A tryptophan on a strand of FlhE, a flagellar protein from Pseudomonadaceae, sits among prolines and arginines at the site where a nanobody is modelled. Every structure here is computed, and every gain, loss or tie is an estimate rather than a measurement.

Target: MPGRERASVPLQPPDLARERRLAEVRWRFSLAPSAQVRAWLCHPQRCIELPHNWGRSDALTGLDAGQPLWFRFRLAPRAEPQPVGAIELIVEYR

Starting nanobody: QVQLVESGGGLVQAGGSLRLSCAASGSISDDDAMGWYRQAPGKQRELVAAIIVGGYITYADSVKGRFTLSRDNAKNTVYLQMNSLKPEDTAVYYCNVGFDGEYWGQGTQVTVSS

A model of the two together, with the target as the first chain:
């Protein structure tokens, strides 16, 4: 694959997440308006593709919340390198 | 296409050690997660340990300090060193690899007797 792939540093869960399960996640990150980037939010057991630079999902519900989460970004083929900034993640636990 | 071969399971007394190996054939990116999951009878499959993005290693709380995950990139192999085994560690252990965790091994039985 000729496109670039980039990942955030793994985001460590807070201590209060131990022995809990994930519920809804909400994310936001900054892209240039014309950016052609695919994004995923990953748990060791599953990654979900993020259709927009902000949103929410319950697709990780039930997974061990005591594990790190991280983002992966992949540029479209032939796309110019694009910065990704202001990465925010809000995690609900159950 | 990726093929996974697990080995190293067996029967061991509590307090003993085992070393599991998972050799991967085919194309695997250095950025793909590789790790071990286990499933005991009547329970759901759970994470044991994984190497994730950036080479970071994560462990389930129940195995921290007792299990050590390592990777030999030249052989596309991950190893799980399991020390201080407990009867609660009895399970089928599965290797899992891939961007979306799409490749699973056949499983290797680990049985820890009292």
């Amino acid at each position: 694959m000729p496109g670039r792939e980039r990942a955030s540093v793994p985001l460590q869960p807070p201590d209060l997440a131990r022995e809990r399960r994930l519920a809804e996640v909400r994310w936001r990150f900054s892209l240039a308006p014309s950016a052609q980037v695919r994004a995923w939010l990953c748990h060791p057991q599953r990654c979900i593709e993020l259709p927009h630079n902000w949103g929410r999902s319950d697709a990780l519900t039930g997974l061990d919340a005591g594990q790190p989460l991280w983002f992966r970004f992949r540029l479209a083929p032939r796309a110019e390198p694009q910065p990704v900034g202001a990465i925010e993640l809000i995690v609900e636990y159950r | 296409q990726v093929q996974l071969v697990e080995s190293g399971g067996g029967l061991v007394q509590a307090g003993g050690s085992l070393r599991l190996s998972c050799a991967a054939s085919g194309s695997i990116s250095d950025d793909d997660a590789m790790g071990w999951y286990r499933q005991a009878p009547g329970k759901q499959r759970e994470l044991v340990a994984a190497i994730i993005v950036g080479g970071y290693i994560t462990y389930a709380d129940s195995v921290k300090g007792r299990f050590t995950l390592s990777r030999d990139n030249a052989k596309n192999t991950v190893y799980l060193q399991m020390n201080s085994l407990k009867p609660e560690d009895t399970a089928v252990y599965y290797c899992n690899v891939g961007f979306d965790g799409e490749y699973w091994g056949q499983g290797t039985q680990v049985t820890v007797s009292s």

Numbering is sequential along each chain, with no antibody scheme. Each step mutates the current lead, initially the starting nanobody.

What do Y56L and T58I do together in CDR2? Tyr56 rests on FlhE's Pro10, while Thr58 touches its Pro44 and Pro68 and hydrogen-bonds to its Gln67.

Prediction: The pair comes out far behind, with no reliable binding mode. Losing the ring or the hydroxyl could be responsible.

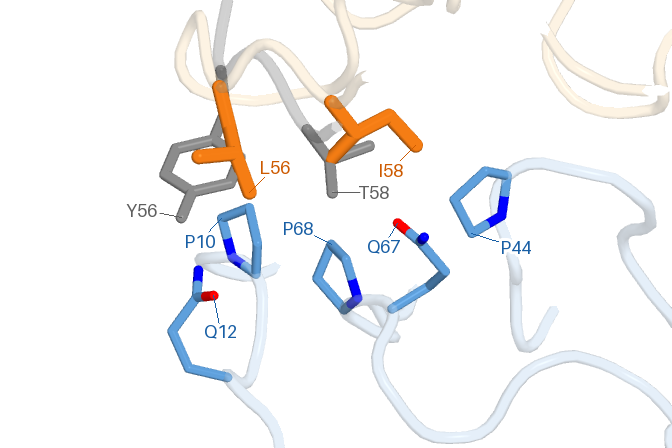
T58I and Y56L near target Pro10, Gln67 and Pro68, with old side chains gray, new ones orange and target residues blue. Only one of the repeated predictions is pictured each time, with dashes for its possible hydrogen bonds; the description keeps to bonds found in a majority of the models.

How do I52T, Y59F and F99Y fare? Ile52 contacts FlhE's Pro10, Pro44, Pro68 and Trp70, Tyr59's backbone bonds to its Gln67, and Phe99 in CDR3 meets its Trp40 and Arg72.

Prediction: The modelled interface deteriorates sharply, leaving no dependable placement. Polar threonine may suit the nonpolar patch poorly, but it is not tested alone.

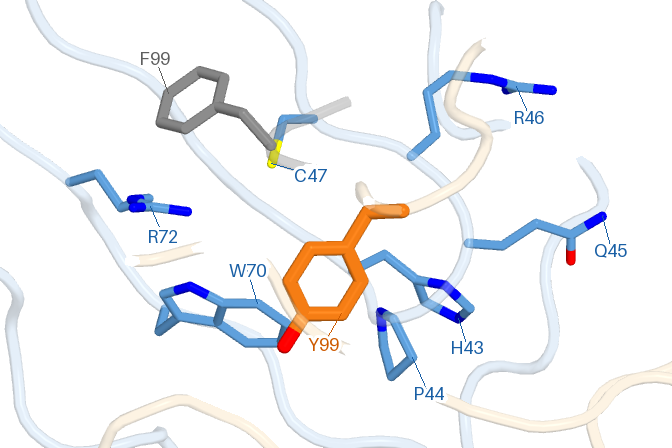
F99Y overlaid on the lead's pose, near target Cys47, Trp70 and Arg72.

What if the same positions, with the same contacts, take I52L, Y59A and F99S?

Prediction: This variant is inferior by the score, and its position is also uncertain. Reshaping residue 52 or removing either ring might explain it.

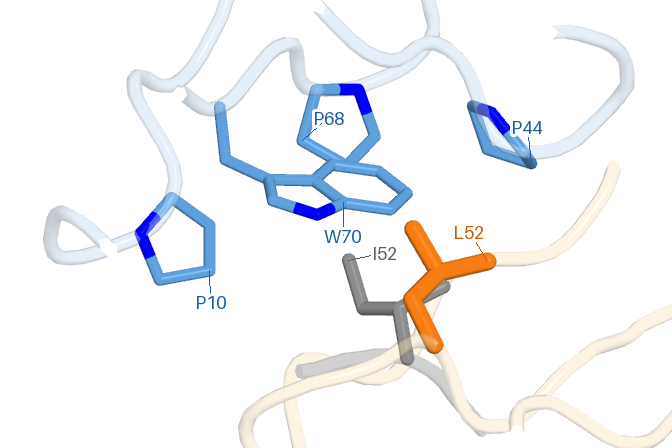
I52L overlaid on the lead's pose, near target Pro10, Pro44, Pro68 and Trp70.

What follows from D31L in CDR1? Asp31 lies near FlhE's Glu5 and bonds through its backbone to FlhE's Arg72.

Prediction: The mutation is expected to enhance affinity greatly and gives the new lead. Leu31 keeps the backbone bond and lies against target Glu5 and Arg6, while Phe99 gains target Cys47. Nonpolar contact probably replaces repulsion between like charges.

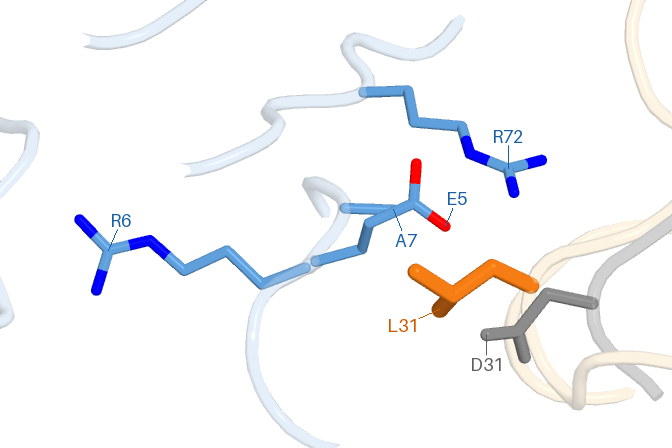
D31L beside target Glu5, Arg6 and Arg72.

What happens when L31G removes the side chain touching FlhE's Glu5 and Arg6?

Prediction: The modelled interface deteriorates badly. Only the backbone bond to target Arg72 remains, suggesting that leucine contributes packing as well as charge relief.

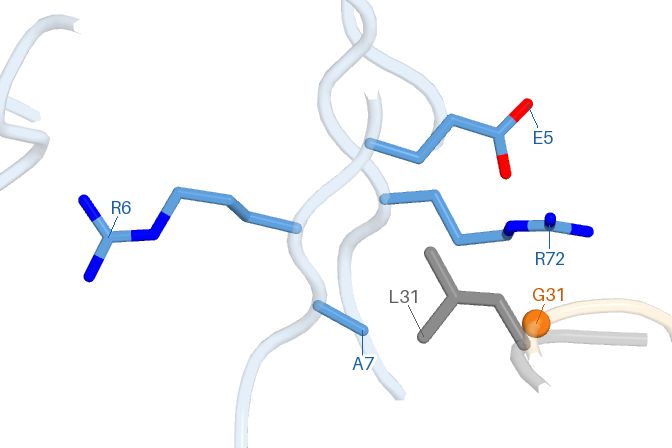
L31G beside target Glu5, Arg6 and Arg72.

And if L31G comes with T58V? Besides Leu31's contacts, this involves Thr58, which bonds to FlhE's Gln67 and touches its Pro68.

Prediction: The pair is far inferior by the score. Val58 retains only target Pro68, the nanobody shifts, and Tyr59 also loses its bond to Gln67. Since L31G is already costly, valine's share is unclear.

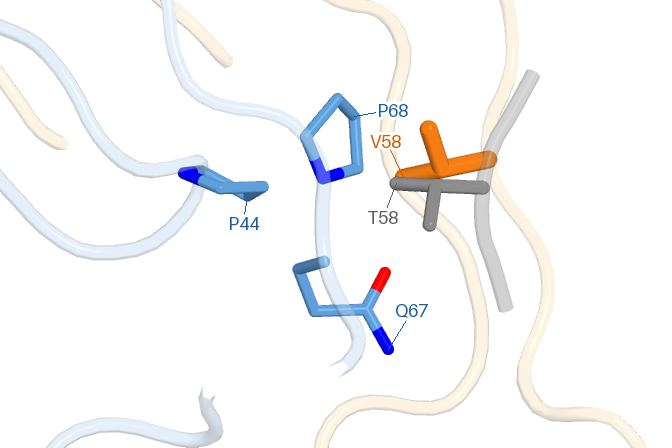
T58V beside target Pro44, Gln67 and Pro68.

What does E102R do in CDR3, where Glu102 has no lasting contact with FlhE?

Prediction: The charge reversal is predicted to be harmless but no improvement, so the lead stays. Arg102 also makes no stable contact, which probably explains the tie.

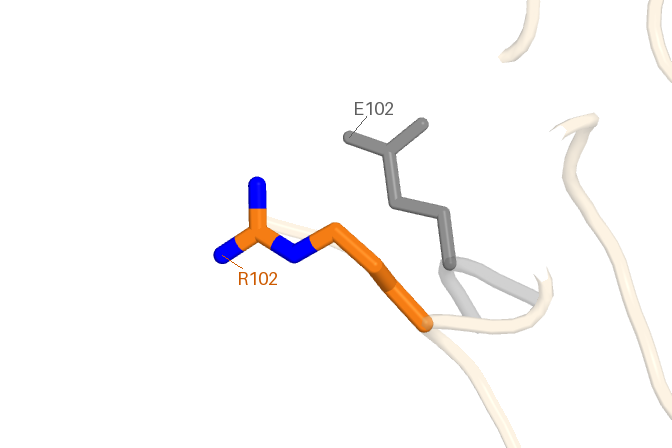
E102R, with no target residue near enough to draw.

How do L31I and V53P compare with the lead? Leu31 touches FlhE's Glu5 and Arg6, and Val53 in CDR2 touches its Ala7, Pro10 and Trp70.

Prediction: They come out level and are not kept. Ile31 adds packing with target Ala7 and Arg72, while Pro53 gives up Pro10. Both positions seem to tolerate a similar nonpolar residue.

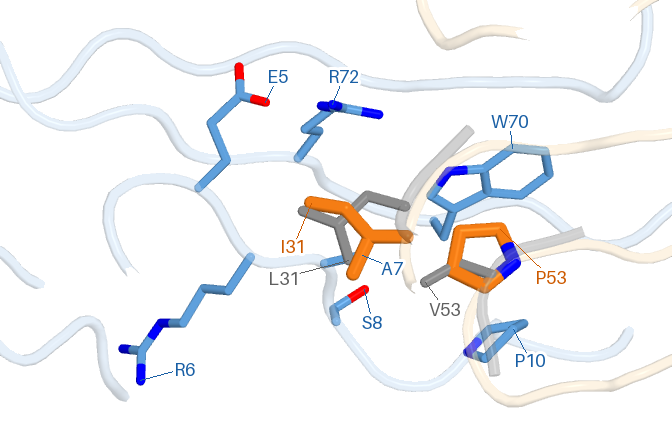
L31I and V53P near target Glu5, Arg6, Ala7 and Trp70.

What about I52T with Y56R? Ile52 sits against FlhE's Pro10, Pro68 and Trp70, and Tyr56 against its Val9 and Pro10.

Prediction: The pair is expected to reduce affinity severely, and no trustworthy pose emerges. Both mutations bring polar groups to nonpolar surfaces, so either may be at fault.

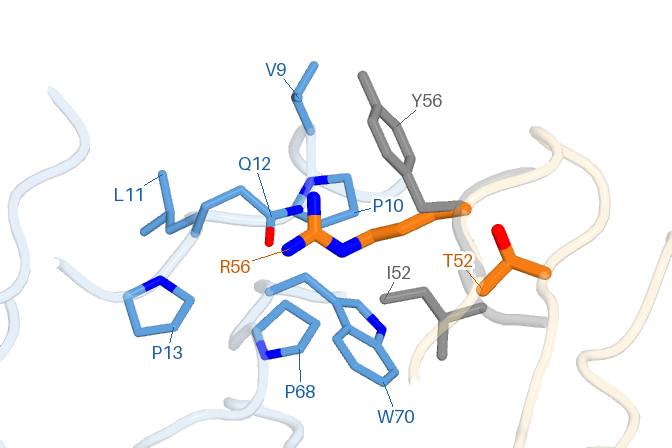
I52T and Y56R overlaid on the lead's pose, near target Val9, Pro10, Pro68 and Trp70.

What comes of combining V53P, G54Y and E102R? Val53 meets FlhE's Ala7, Pro10 and Trp70, whereas Gly54 and Glu102 have no lasting contacts.

Prediction: The modelled interface improves, and all three enter the lead. Tyr54 lies along target Ala7, Ser8 and Val9 and bonds to Ala7's backbone. Pro53 keeps Ala7 and Trp70, and Arg102 grazes target Gln45 and Arg46. The added ring is a plausible cause, though it is not isolated.

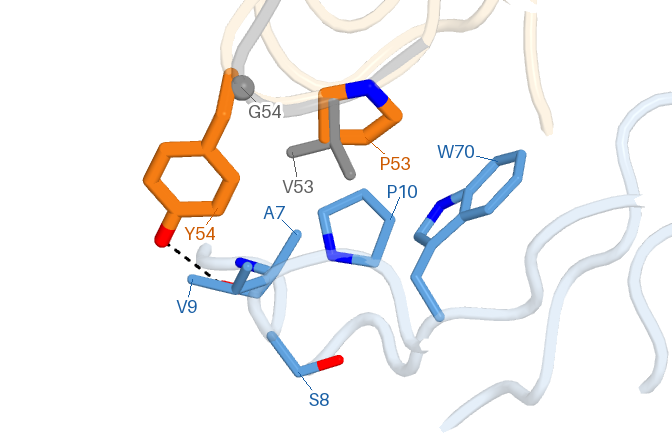
V53P and G54Y near target Ala7, Ser8, Val9 and Trp70.

How does I52W fare where Ile52 meets FlhE's Pro10, Pro68 and Trp70?

Prediction: It comes out far behind. Trp52 keeps target Pro10 and Trp70, but the nanobody moves, breaking the bonds from Leu31 to target Arg72 and from framework Tyr37 to target Pro44. The indole is probably too bulky.

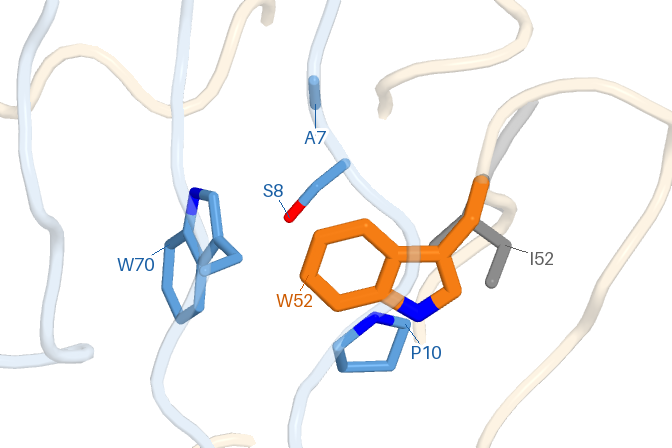
I52W near target Pro10 and Trp70, with the old binder overlaid on the new pose.

What do S29K, L31Y and D32Y do to CDR1? Ser29 brushes FlhE's Glu5 and Arg72, Leu31 rests on its Glu5 and Arg6, and Asp32 forms a salt bridge with Arg72.

Prediction: The set is predicted to be harmful. Lys29 and Tyr31 make no stable contacts, and Phe99 loses target Trp40 and Arg72. Tyr32 touches and hydrogen-bonds to Arg72, but this apparently cannot offset the lost packing and charge pairing.

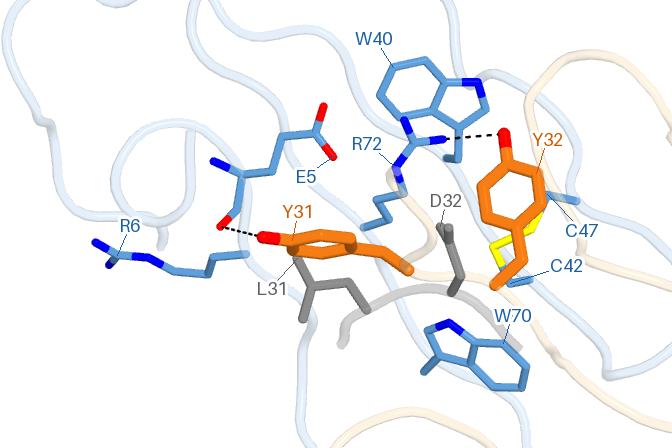
L31Y and D32Y near target Glu5, Arg6 and Arg72.

What is the effect of Y54F, given that Tyr54 lines FlhE's Ala7 to Val9 and bonds to Ala7's backbone?

Prediction: The score is about unchanged, and tyrosine stays. Phe54 loses the bond but keeps the packing and adds target Pro10, so the ring seems to matter more than the hydroxyl.

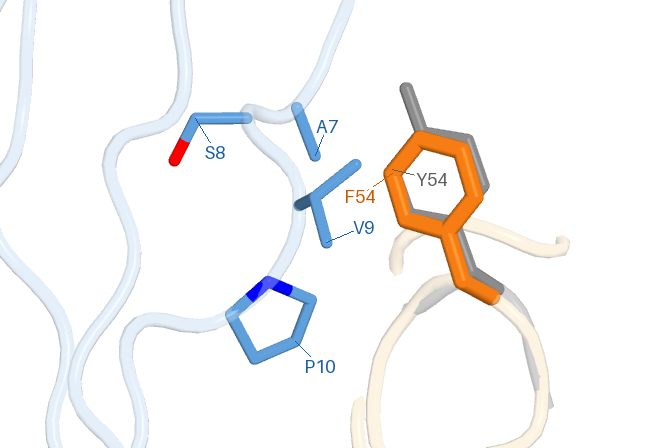
Y54F beside target Ala7, Ser8, Val9 and Pro10.

What does A33D do in CDR1, where Ala33 touches FlhE's Trp70?

Prediction: It is expected to reduce affinity. Asp33 still meets Trp70, probably paying to shed water beside the ring. The nanobody's Lys64 also approaches the like-charged target Arg18.

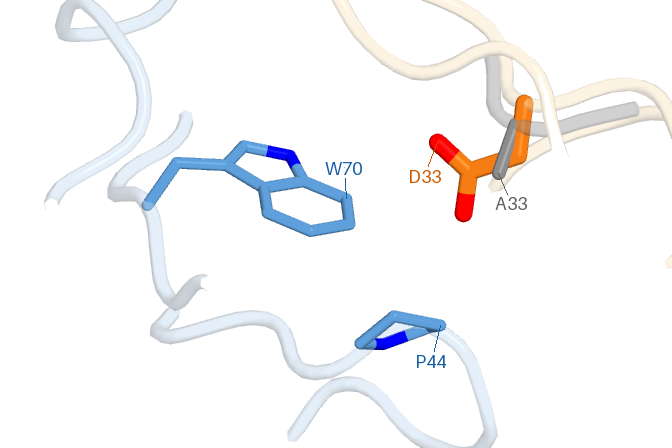
A33D beside target Pro44 and Trp70.

How do G55D in CDR2 and G101D in CDR3 fare, when neither glycine consistently touches FlhE?

Prediction: The pair is predicted to be helpful and joins the lead. Neither aspartate makes a lasting contact. Leu31 gains target Arg72, Tyr54 gains target Pro10 and Thr58 loses target Pro44, but these shifts do not clearly explain the result.

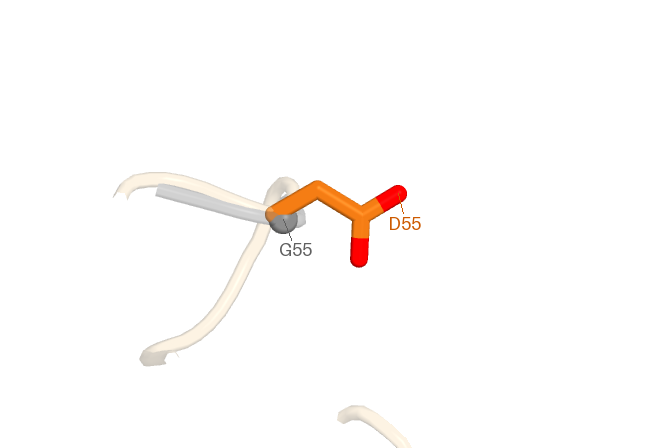
G55D, with no target residue near enough to draw.

What follows from I52V with Y54L? Ile52 contacts FlhE's Pro10, Pro68 and Trp70, while Tyr54 spans its Ala7 to Pro10 and bonds to Ala7.

Prediction: The pair comes out behind. Val52 touches target Pro44 and Trp70, and Leu54 only Val9. The smaller side chains probably cover too little surface. The nanobody's Asp61 also nears the like-charged target Glu19.

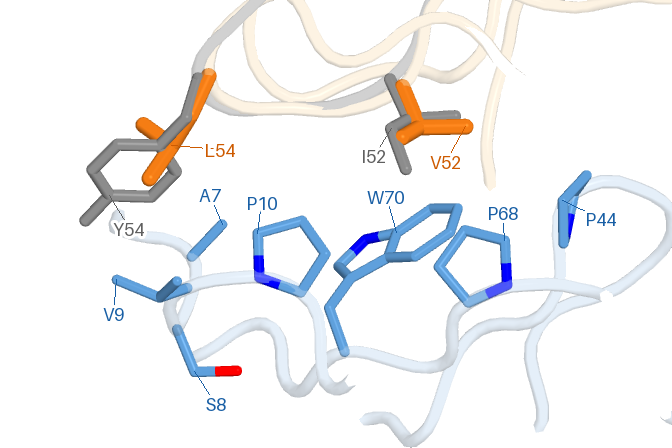
Y54L and I52V near target Val9, Pro10, Pro44 and Trp70.

What does T58L do, where Thr58 bonds to FlhE's Gln67 and touches its Pro68?

Prediction: The modelled interface deteriorates greatly. Leu58 touches target Pro44 and Pro68 but cannot make threonine's hydrogen bond, and Leu31 loses its hold on target Arg72. The missing hydroxyl, the added bulk or both may be responsible.

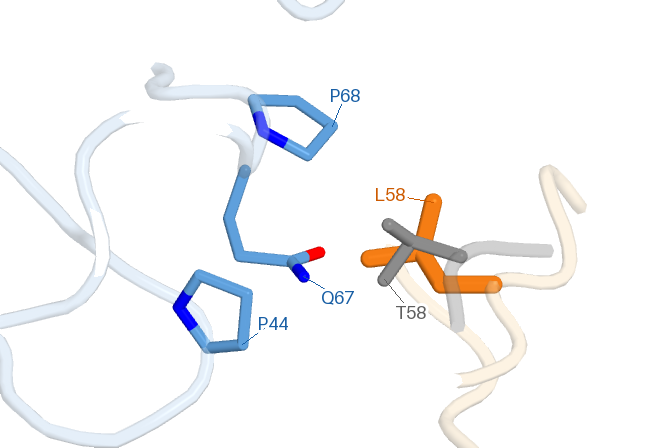
T58L beside target Pro44, Gln67 and Pro68.

The best design carries D31L, V53P, G54Y, G55D, G101D and E102R. It is far superior to the start by the score, and its interface is predicted with confidence.

Final nanobody: QVQLVESGGGLVQAGGSLRLSCAASGSISDLDAMGWYRQAPGKQRELVAAIIPYDYITYADSVKGRFTLSRDNAKNTVYLQMNSLKPEDTAVYYCNVGFDDRYWGQGTQVTVSS

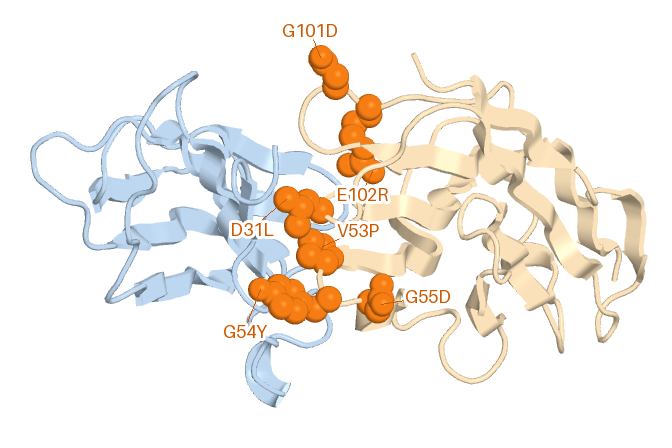
The final complex, with FlhE pale blue, the nanobody pale orange and side chains that differ from the start as orange spheres.

The predictions favor closely fitted nonpolar residues around FlhE's Trp70: isoleucine at nanobody position 52, alanine at 33, and proline or valine at 53. They favor leucine or isoleucine at 31, against target Glu5 and Arg6, and an aromatic ring at 54, along target Ala7 to Pro10. The nanobody's Tyr56 and Phe99 also seem worth keeping, though they change only alongside other mutations.

Polar contacts surround this packing, with binder Thr58 and Tyr59 bonding to target Gln67, Asp32 pairing with target Arg72, Asp61 pairing with target Arg18, and Tyr37 and Arg102 bonding to the target backbone around Pro44. The predictions argue against aspartate at 31 or 33, glycine at 31, tryptophan at 52, and nonpolar replacements for Thr58.